# Side-chain requirements of an antibody Fv against a Eucalyptus KH domain protein

The target was a KH type-2 domain-containing protein from Eucalyptus.

Target sequence: MARKVVIDLMTEDNTRKAKARTIATSAATDVISTRYVGERGTMLEVIAERIEADTVVGKIRKEAKLRDAKLISVGDQN

Starting Fv, numbered sequentially along each chain: VH: EVQLVQSGAEVKKPGESLKISCKGSGYDFTYSFIGWVRQMPGKGLEWMGIIFYLYLNTRYSPSFQGQVTISADKSITTAYLQWSSLKASDTAMYYCARGVLLAGGLKFDLWGQGTLVTVSS VL: DIVMTQTPLSSPVTLGQPASISCRSSQSLSQDGGNYDLSWLQQRPGQPPRLLIYEASKRASGVPDRFSGSGAGTDFTLKISRVEAEDVGVYYCMQTLQVIPTFGGGTKVEIK

Predicted structure:
């Protein structure tokens, strides 16, 4: 059963978005897809079988230097 | 110069093991990943799996899960594709490709020259 | 898995004339923000694949401007405005929305 996590990066900067997407795709277990959603394209959607959402957000904040990144939702992917 | 260089062609018998390599050079591969693609004789391309250099994590296409092992050595920027017991149906060309994740998606901009694996008695 | 369907399977073209290759995905490849997770590859006879187009419409480095990509959602097109002899080969679309991509079945472009 896949999980869906949405993280608002609070940035439109494509370089930081690329780094954050790589971190999330690498850090989550059995990632199926990552993509940007939302009107401004600042929400990173991660679909994975297992994901420690707070750990991923922490890595994004530190390694992509996106200190305002925040977890928006965690749920099951139907 | 940025390139991926694959190990040479292999001729093997069924039941033998094999490990082929894909060495990257000329660039920092930390935020990149290596995918492996199979092309059976006269057929199209199919993804086998990928490995991310960042945390050395792997993902496999469902049809290849449990059939091969993908690994890497960051210190020499080299990825590997490995079989524990080859079958005649593993006869194919195997390509590696470097990918990067952009904000807008995956980009596979660098391809190895291919490694031909022939498995026959 | 996202299924990618290419048409035609074979495209014989007269030198200097246009070619058009279609690709459909079983799911939308659109991201909010206007990006599309669709690439086009070229494989010349006996050669490894080569990236032509990424993000549906962006040409990779060194790709001539006679190659163009377009489309949105589930429907994408690769066009070659004037086919040259070196354009002979098989063209693949590829979804990159999922971490494990999937290829279309390929379209062979050949000179008639």
């Amino acid at each position: 059963m896949a999980r869906k996590v949405v993280i608002d990066l609070m940035t439109e900067d494509n370089t930081r978005k690329a780094k954050a997407r790589t971190i999330a795709t690498s850090a989550a277990t059995d990632v199926i897809s990552t993509r940007y959603v939302g009107e401004r394209g600042t929400m990173l959607e991660v679909i994975a079988e297992r994901i420690e959402a707070d750990t991923v957000v922490g890595k994004i904040r530190k390694e992509a230097k996106l200190r305002d990144a925040k977890l928006i939702s965690v749920g099951d992917q139907n | 110069e940025v390139q991926l260089v694959q190990s040479g062609a292999e001729v093997k018998k069924p039941g033998e093991s094999l490990k082929i390599s894909c060495k990257g050079s000329g660039y920092d591969f930390t935020y990149s990943f290596i995918g492996w693609v199979r092309q059976m004789p006269g057929k199209g391309l199919e993804w086998m799996g990928i490995i991310f250099y960042l945390y050395l994590n792997t993902r496999y296409s469902p049809s290849f899960q449990g059939q091969v092992t993908i690994s890497a050595d960051k210190s020499i920027t080299t990825a590997y594709l490995q079989w524990s017991s080859l079958k005649a149906s593993d006869t194919a060309m195997y390509y590696c490709a470097r990918g990067v994740l952009l904000a807008g998606g995956l980009k596979f901009d660098l391809w190895g020259q291919g490694t031909l694996v022939t498995v026959s008695s | 898995d996202i299924v990618m369907t290419q048409t035609p399977l074979s495209s014989p073209v007269t030198l200097g004339q246009p070619a058009s290759i279609s690709c459909r995905s079983s799911q939308s490849l659109s991201q909010d923000g206007g990006n599309y997770d669709l690439s086009w590859l070229q494989q010349r006879p006996g050669q490894p694949p080569r990236l032509l187009i990424y993000e549906a419409s962006k040409r990779a480095s060194g790709v001539p401007d006679r190659f163009s990509g377009s489309g949105a959602g589930t429907d994408f097109t690769l066009k070659i405005s004037r086919v040259e002899a070196e354009d002979v080969g098989v063209y693949y679309c590829m979804q990159t929305l999922q971490v494990i991509p999937t290829f279309g079945g390929g379209t062979k472009v050949e000179i008639k």

All structures and effects on binding were computed from a model's assessment of the interface, and none was measured.

## The VH loops along the target helix

The predicted grip of the VH Phe52Leu mutant on the target neither tightened nor loosened. Leucine at this CDR-H2 position lay against Thr25 and Ser26 of the target helix, as phenylalanine had, suggesting that a smaller hydrophobic group could cover the same patch. The starting design remained the reference, the best design so far.

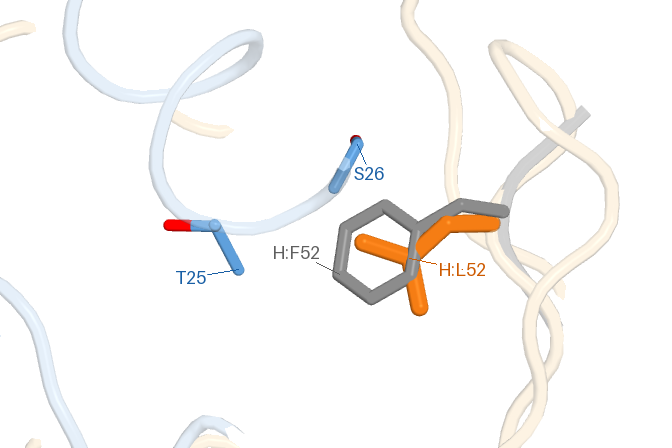
VH Phe52Leu beside target Thr25 and Ser26, with the old side chain in gray, the new one in orange and target residues in blue. Throughout, dashed lines are the polar contacts of just the one model drawn; the text goes by what most predictions agree on, which may be fewer bonds.

Predicted binding by the VH Leu101Phe mutant surpassed that of the reference. This CDR-H3 residue still rested on target Arg21, Thr22 and Thr25, while the backbone of VH Gly105 gained a hydrogen bond to target Arg21. The broader ring may have helped to settle the loop around the arginine. The swap was carried forward.

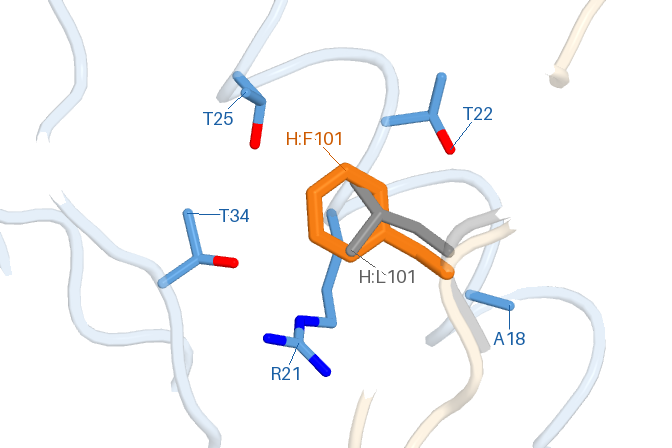
VH Leu101Phe with target Arg21, Thr22 and Thr25.

In the model, VH Leu106Asp left the stability of the complex essentially unchanged. The leucine had only grazed target Arg21, and aspartate found no lasting partner despite its complementary charge. Nearby, VH Leu102 lost its backbone hydrogen bond to that arginine and VH Ala103 left target Lys17, at no evident cost. The swap was not retained.

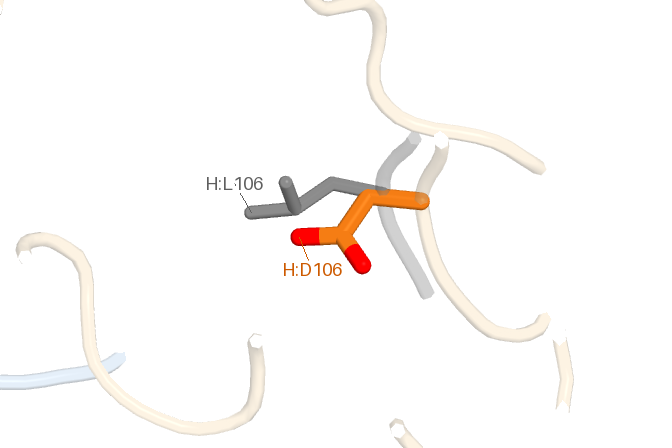
VH Leu106Asp, with no target residue near enough to be drawn.

VH Tyr31Trp + Phe101Asp + Ala103Arg was predicted to disfavor complex formation. VH Trp31 kept the tyrosine's contacts with target Lys19, Thr22 and Ile23. VH Asp101 formed a salt bridge with target Arg21 and a hydrogen bond to Tyr36 but no longer covered Thr22 and Thr25, while VH Arg103 kept target Asn14 and lost Lys17. Both CDR-H3 backbone hydrogen bonds to target Arg21 also disappeared. The new polar contacts apparently did not repay these losses, although no single swap could be blamed, and the reference stood.

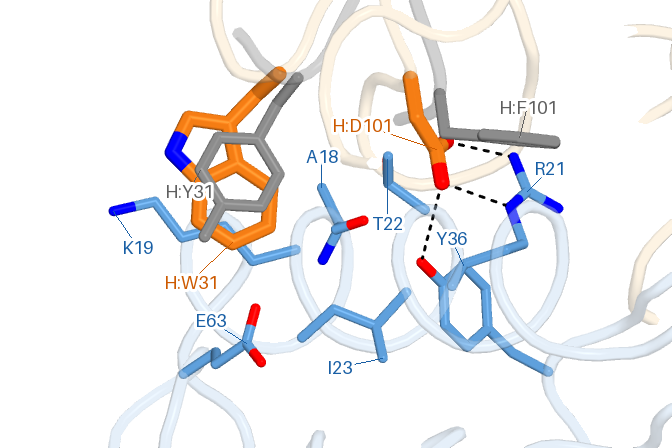
VH Phe101Asp and Tyr31Trp among target Ala18, Lys19, Arg21, Thr22, Ile23 and Tyr36.

Swapping in VH Tyr55Leu + Leu102Gly + Gly105Val left the Fv a much weaker predicted binder. VH Leu55 still touched target Ser26 and Ala27, but lacked the tyrosine's reach to Lys59 and its hydrogen bond to Glu63. VH positions 102 and 105 lost their backbone bonds to target Arg21, with only one replacement, from VH Gly104. Damage at either site could have explained the decline, and none of the swaps was kept.

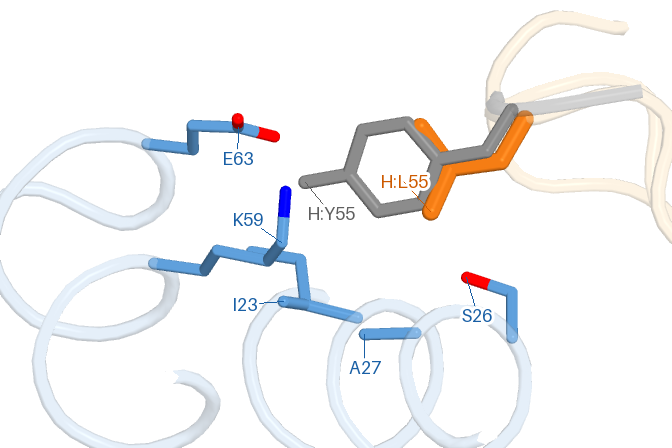
VH Tyr55Leu with target Ser26, Ala27, Lys59 and Glu63.

## CDR-H2, CDR-H1 and the target loop facing VL

The modelled grip of the VH Asn57Pro + VL Asp32Tyr + VL Ala56Gly mutant tightened. In CDR-L1, aspartate had touched target Val37 and bonded to the Gly38 backbone. Tyrosine instead spread across target Tyr36, Arg40 and Gly41 and formed hydrogen bonds to the backbone of Glu39 and Arg40. VH Pro57 stayed against target Ser26 without the asparagine's hydrogen bond, while the VH Leu54 backbone gained one to that serine. VL position 56 made no persistent contact in either form. Wider coverage of the target loop was a plausible cause, but the swaps were not separated, and all three entered the reference.

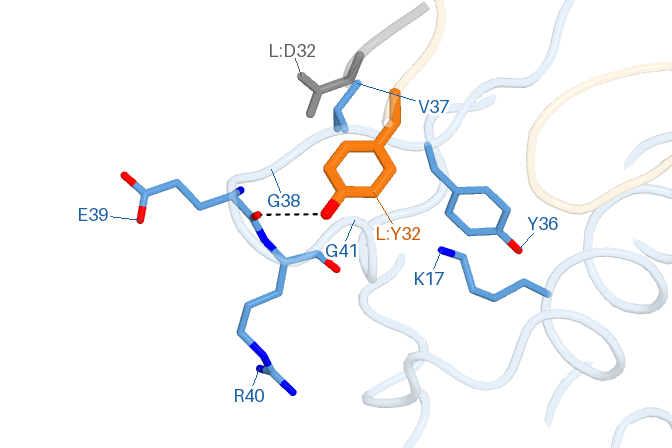
VL Asp32Tyr beside the target segment from Tyr36 to Gly41.

Computed binding by the VH Leu54Asn + Pro57Leu + Ala103Gln mutant trailed far behind that of the reference. VH Asn54 made a hydrogen bond to target Ser26 but gave up the leucine's packing against Thr22 and Ile23. VH Leu57 extended to target Ala28 and Thr29, and VH Gln103 bonded to target Asn14 while losing Lys17 and Arg21. Loss of nonpolar cover on the helix may have outweighed the additions, and the mutant was set aside.

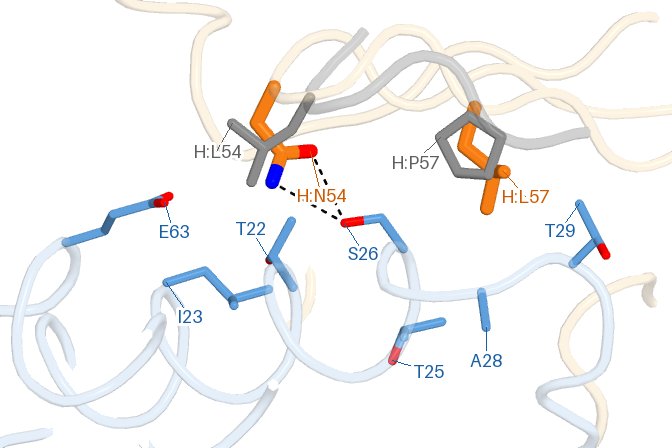
VH Leu54Asn and Pro57Leu with target Thr22, Ile23, Ser26, Ala28 and Thr29.

VH Phe52His strongly destabilized the modelled complex. Phenylalanine had lain against target Thr22, Thr25 and Ser26, whereas histidine only brushed Thr22 and Ser26. The effect spread, as VH Tyr31 lost target Ile23 and VH Leu54 lost both target Thr22 and Ile23. Since leucine had been tolerated here, hydrophobic character seemed to matter more than a ring, perhaps because it supported the neighboring side chains. Phenylalanine was retained.

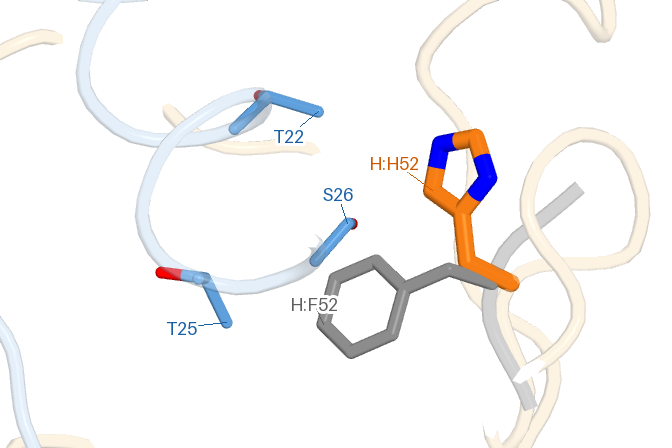
VH Phe52His with target Thr22, Thr25 and Ser26.

VH Tyr31Trp alone was predicted to leave complex formation largely unaffected. Both aromatic residues at this CDR-H1 position covered target Lys19, Thr22 and Ile23, so the larger ring added no partner, and tyrosine stayed. This suggested that the earlier decline with VH Tyr31Trp + Phe101Asp + Ala103Arg had arisen in CDR-H3.

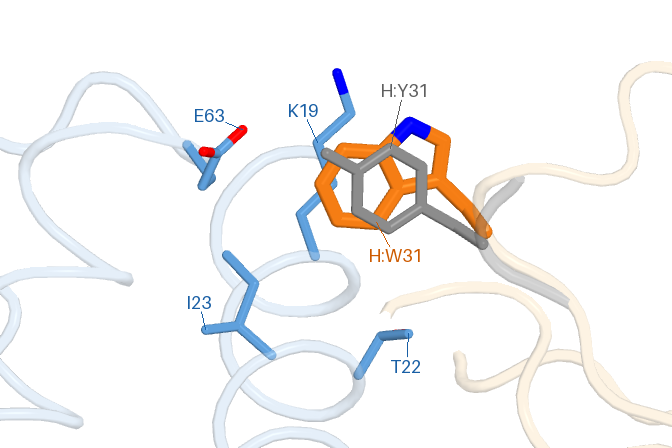
VH Tyr31Trp with target Lys19, Thr22 and Ile23.

## Around target Arg21 and the adjacent strand

Swapping in VH Leu106Thr made the Fv a stronger predicted binder. Leucine had no stable target contact, and threonine only skimmed target Arg21. Elsewhere, VH Arg59 exchanged hydrogen bonds to the backbone of target Thr25, Ala28 and Thr29 for one to Val31. These contacts did not readily explain the gain. The mutant became the reference.

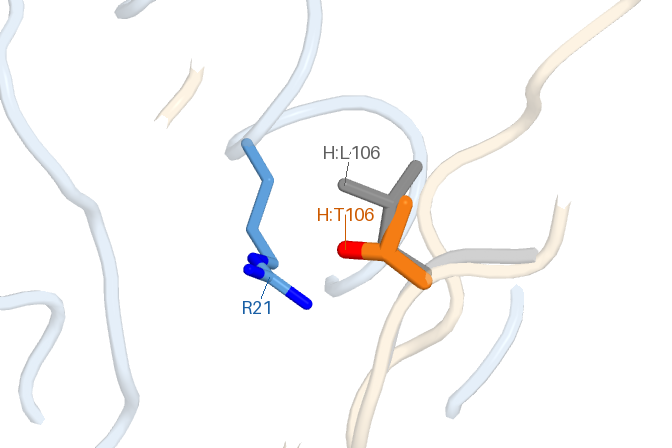
VH Leu106Thr near target Arg21.

The computed grip of the VL Gln31Asn mutant was about as tight as that of the reference. Glutamine had leaned on target Arg35 and bonded to the Tyr36 backbone, while asparagine, one methylene shorter, scarcely reached either. A new hydrogen bond from VH Thr106 to target Arg21 may have compensated, or the glutamine's contacts may have been worth little. The swap was not adopted.

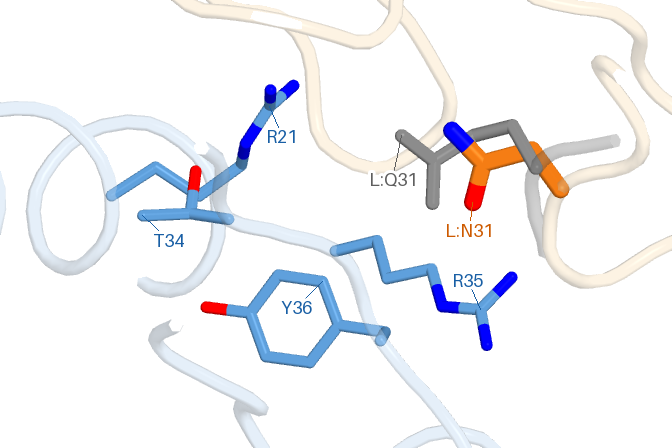
VL Gln31Asn with target Arg21, Thr34, Arg35 and Tyr36.

Predicted binding by the VH Gly105Trp mutant fell far short of that of the reference. The backbone hydrogen bond to target Arg21 survived, so the contacts offered no explanation. Glycine permits backbone angles and close approaches that other residues do not, and a bulky indole may have strained or crowded CDR-H3. That reading also fitted the earlier mutant containing VH Gly105Val. Glycine was kept.

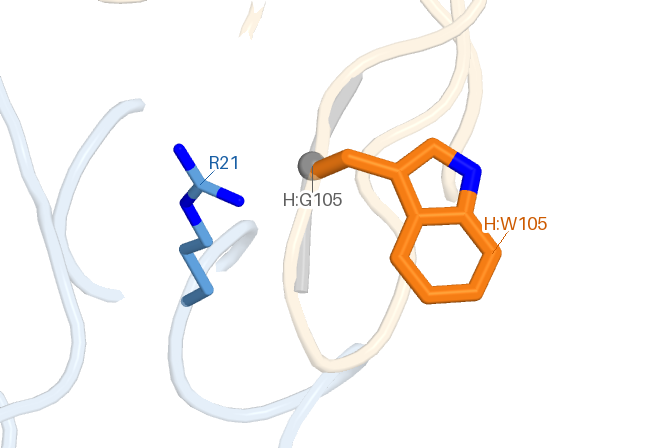
VH Gly105Trp near target Arg21.

## Across the helix and loop surfaces

The computed outcome of VH Phe52Gln + Leu54Thr + Pro57Gln was a much less stable complex. VH Gln52 formed hydrogen bonds to target Thr25 and the Thr22 backbone, and VH Gln57 added one to the backbone of target Ala28. However, VH Thr54 touched only target Ser26, and VH Tyr31 lost target Ile23. As before, hydrogen bonds from CDR-H2 seemed a poor substitute for hydrophobic packing, possibly because polar groups must shed water to form them. The reference was unchanged.

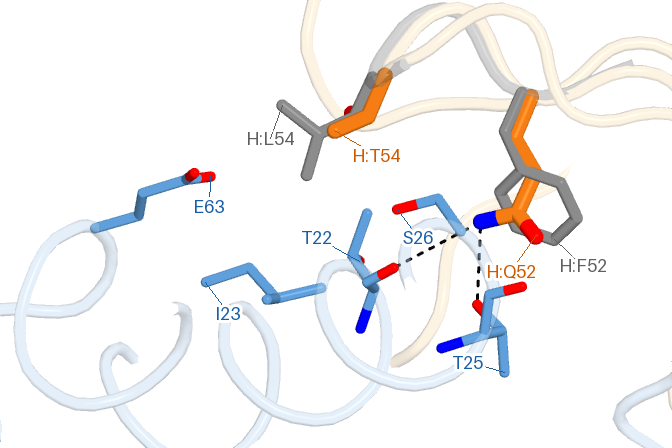
VH Phe52Gln and Leu54Thr with target Thr22, Ile23, Thr25 and Ser26.

VH Tyr55Trp + VH Thr106Asp + VL Tyr32Trp likely disfavored complex formation, according to the model. VH Trp55 reached target Ile23 but lost the hydrogen bond to Glu63, and VH Asp106 formed a salt bridge with target Arg21. VL Trp32 kept the tyrosine's packing while its hydrogen bond moved from the backbone of target Arg40 to that of Gly38. Larger rings and an added charge pair thus brought no net benefit. The cost could not be assigned to one swap, and none was carried forward.

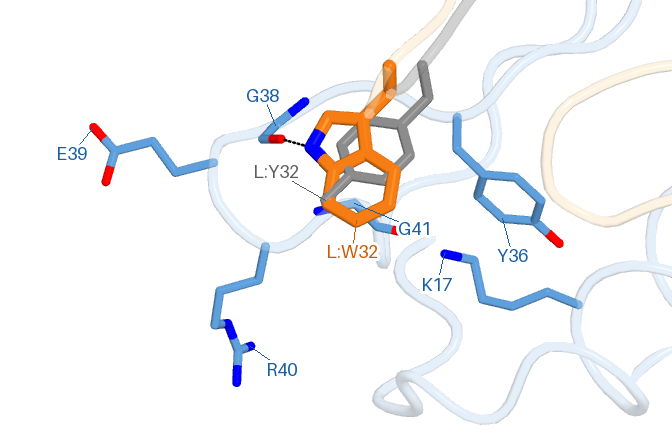
VL Tyr32Trp with target Tyr36, Gly38, Arg40 and Gly41.

Swapping in VH Phe52Arg + VH Phe101Trp + VL Tyr32Leu left the Fv a far weaker predicted binder. The model could not place it reliably on the target, so no new contacts could be interpreted. The original rings had covered parts of both the helix and the loop. A charge at VH position 52 was a reasonable suspect, given the result with histidine, but its effect was not isolated. The reference was retained.

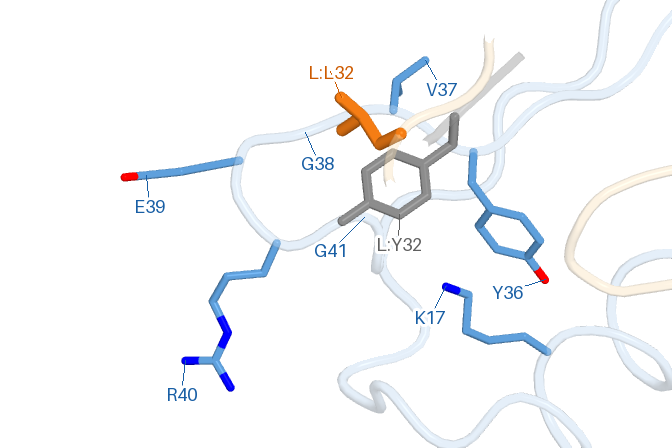
VL Tyr32Leu with target Lys17 and the segment from Tyr36 to Gly41.

The predicted grip of the VL Leu97Thr mutant neither tightened nor loosened appreciably. In the reference, this CDR-L3 leucine made only glancing contact with target Ile32 and Ser33, and threonine did likewise while also brushing Thr34. The position appeared peripheral. VH Tyr55 lost its hydrogen bond to target Glu63 as VH Arg59 gained others to the target backbone, with no net effect. Leucine stayed.

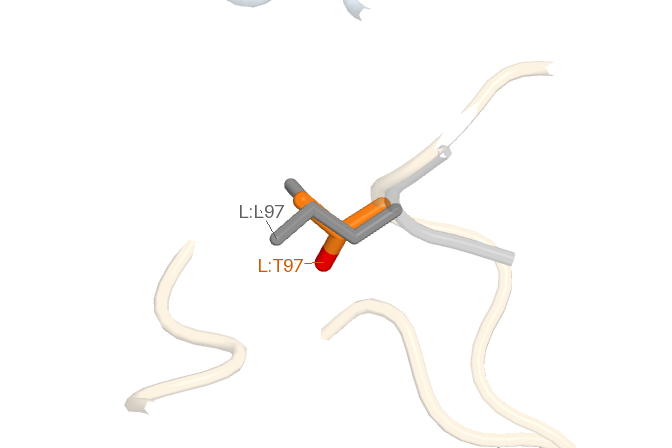
VL Leu97Thr, with no target residue close enough to appear.

Modelled binding by the VH Phe101Leu mutant resembled that of the reference. The restored leucine covered the same target residues, Arg21, Thr22 and Thr25, although VL Gln31 lost its hold on target Arg35 and Tyr36. The earlier advantage of phenylalanine therefore seemed to depend on the surrounding sequence, and the intervening swaps may have made it dispensable. The reference kept phenylalanine.

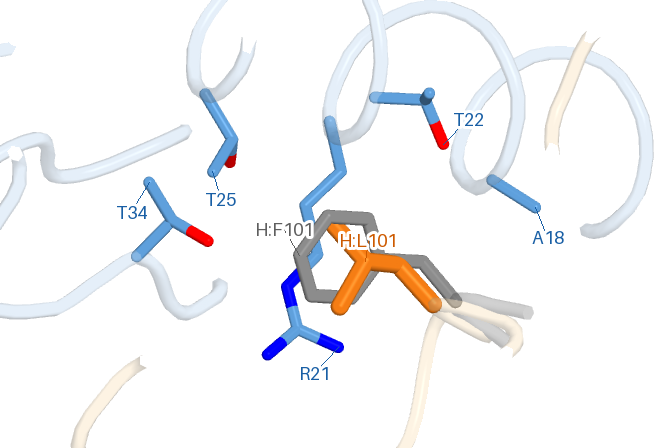
VH Phe101Leu with target Arg21, Thr22 and Thr25.

VH Leu54Thr + VL Gln31Tyr + VL Tyr32Trp greatly destabilized the predicted complex. VH Thr54 held on to target Ser26 but lost Thr22 and Ile23. VL Tyr31 reproduced the glutamine's contacts, whereas VL Trp32 lost target Tyr36 and the hydrogen bond to the Arg40 backbone. Thinner contact with both helix and loop probably contributed, and the mutant was not kept.

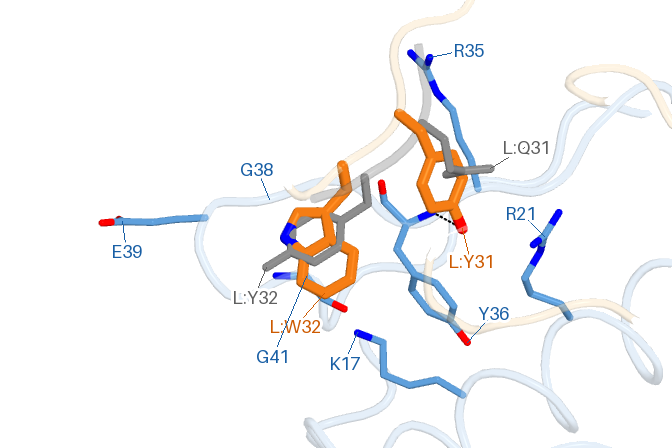
VL Tyr32Trp and Gln31Tyr with target Arg35, Tyr36, Gly38, Glu39 and Gly41.

## The interface as a whole

The best design overall carried VH Asn57Pro + Leu101Phe + Leu106Thr and VL Asp32Tyr + Ala56Gly. Its predicted binding was far better than that of the starting Fv, and its interface was modelled with confidence.

Final sequence: VH: EVQLVQSGAEVKKPGESLKISCKGSGYDFTYSFIGWVRQMPGKGLEWMGIIFYLYLPTRYSPSFQGQVTISADKSITTAYLQWSSLKASDTAMYYCARGVFLAGGTKFDLWGQGTLVTVSS VL: DIVMTQTPLSSPVTLGQPASISCRSSQSLSQYGGNYDLSWLQQRPGQPPRLLIYEGSKRASGVPDRFSGSGAGTDFTLKISRVEAEDVGVYYCMQTLQVIPTFGGGTKVEIK

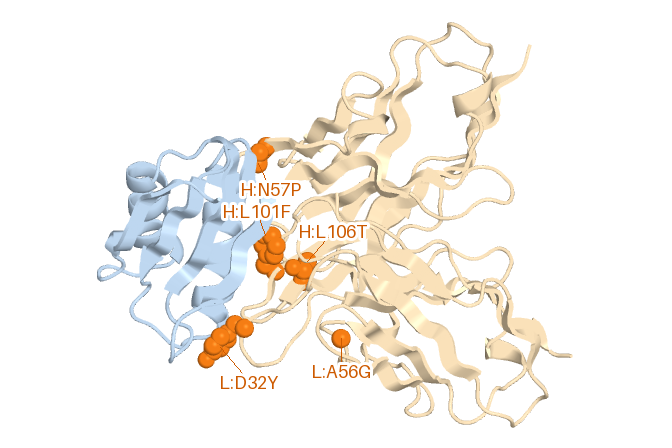
The whole final complex, with the target in pale blue, the Fv in pale orange and the side chains that differ from the start as orange spheres.

The predictions favored hydrophobic cover along the target helix from Lys19 to Ala27. This came from phenylalanine or leucine at VH 52, leucine at VH 54, tyrosine or tryptophan at VH 31, and phenylalanine at VH 101, where leucine served equally in the final background. They also favored glycine at VH 105, whose backbone joined that of VH Leu102 in holding target Arg21, and threonine at VH 106. Tyrosine at VL 32 across the target loop, tyrosine at VH 55 toward target Lys59 and Glu63, proline at VH 57 and alanine at VH 103 were supported only by combined swaps, as was VH Leu54. VH Arg59 and VL Val99 bonded to the backbone of the target strand but were never varied, while VL 31 and VL 97 tolerated smaller polar residues.

The clearest single swaps to avoid were histidine at VH 52 and tryptophan at VH 105. The predictions also went against every combination that put a polar or charged residue at VH 52, 54 or 101, even where the new side chain gained a hydrogen bond or a salt bridge.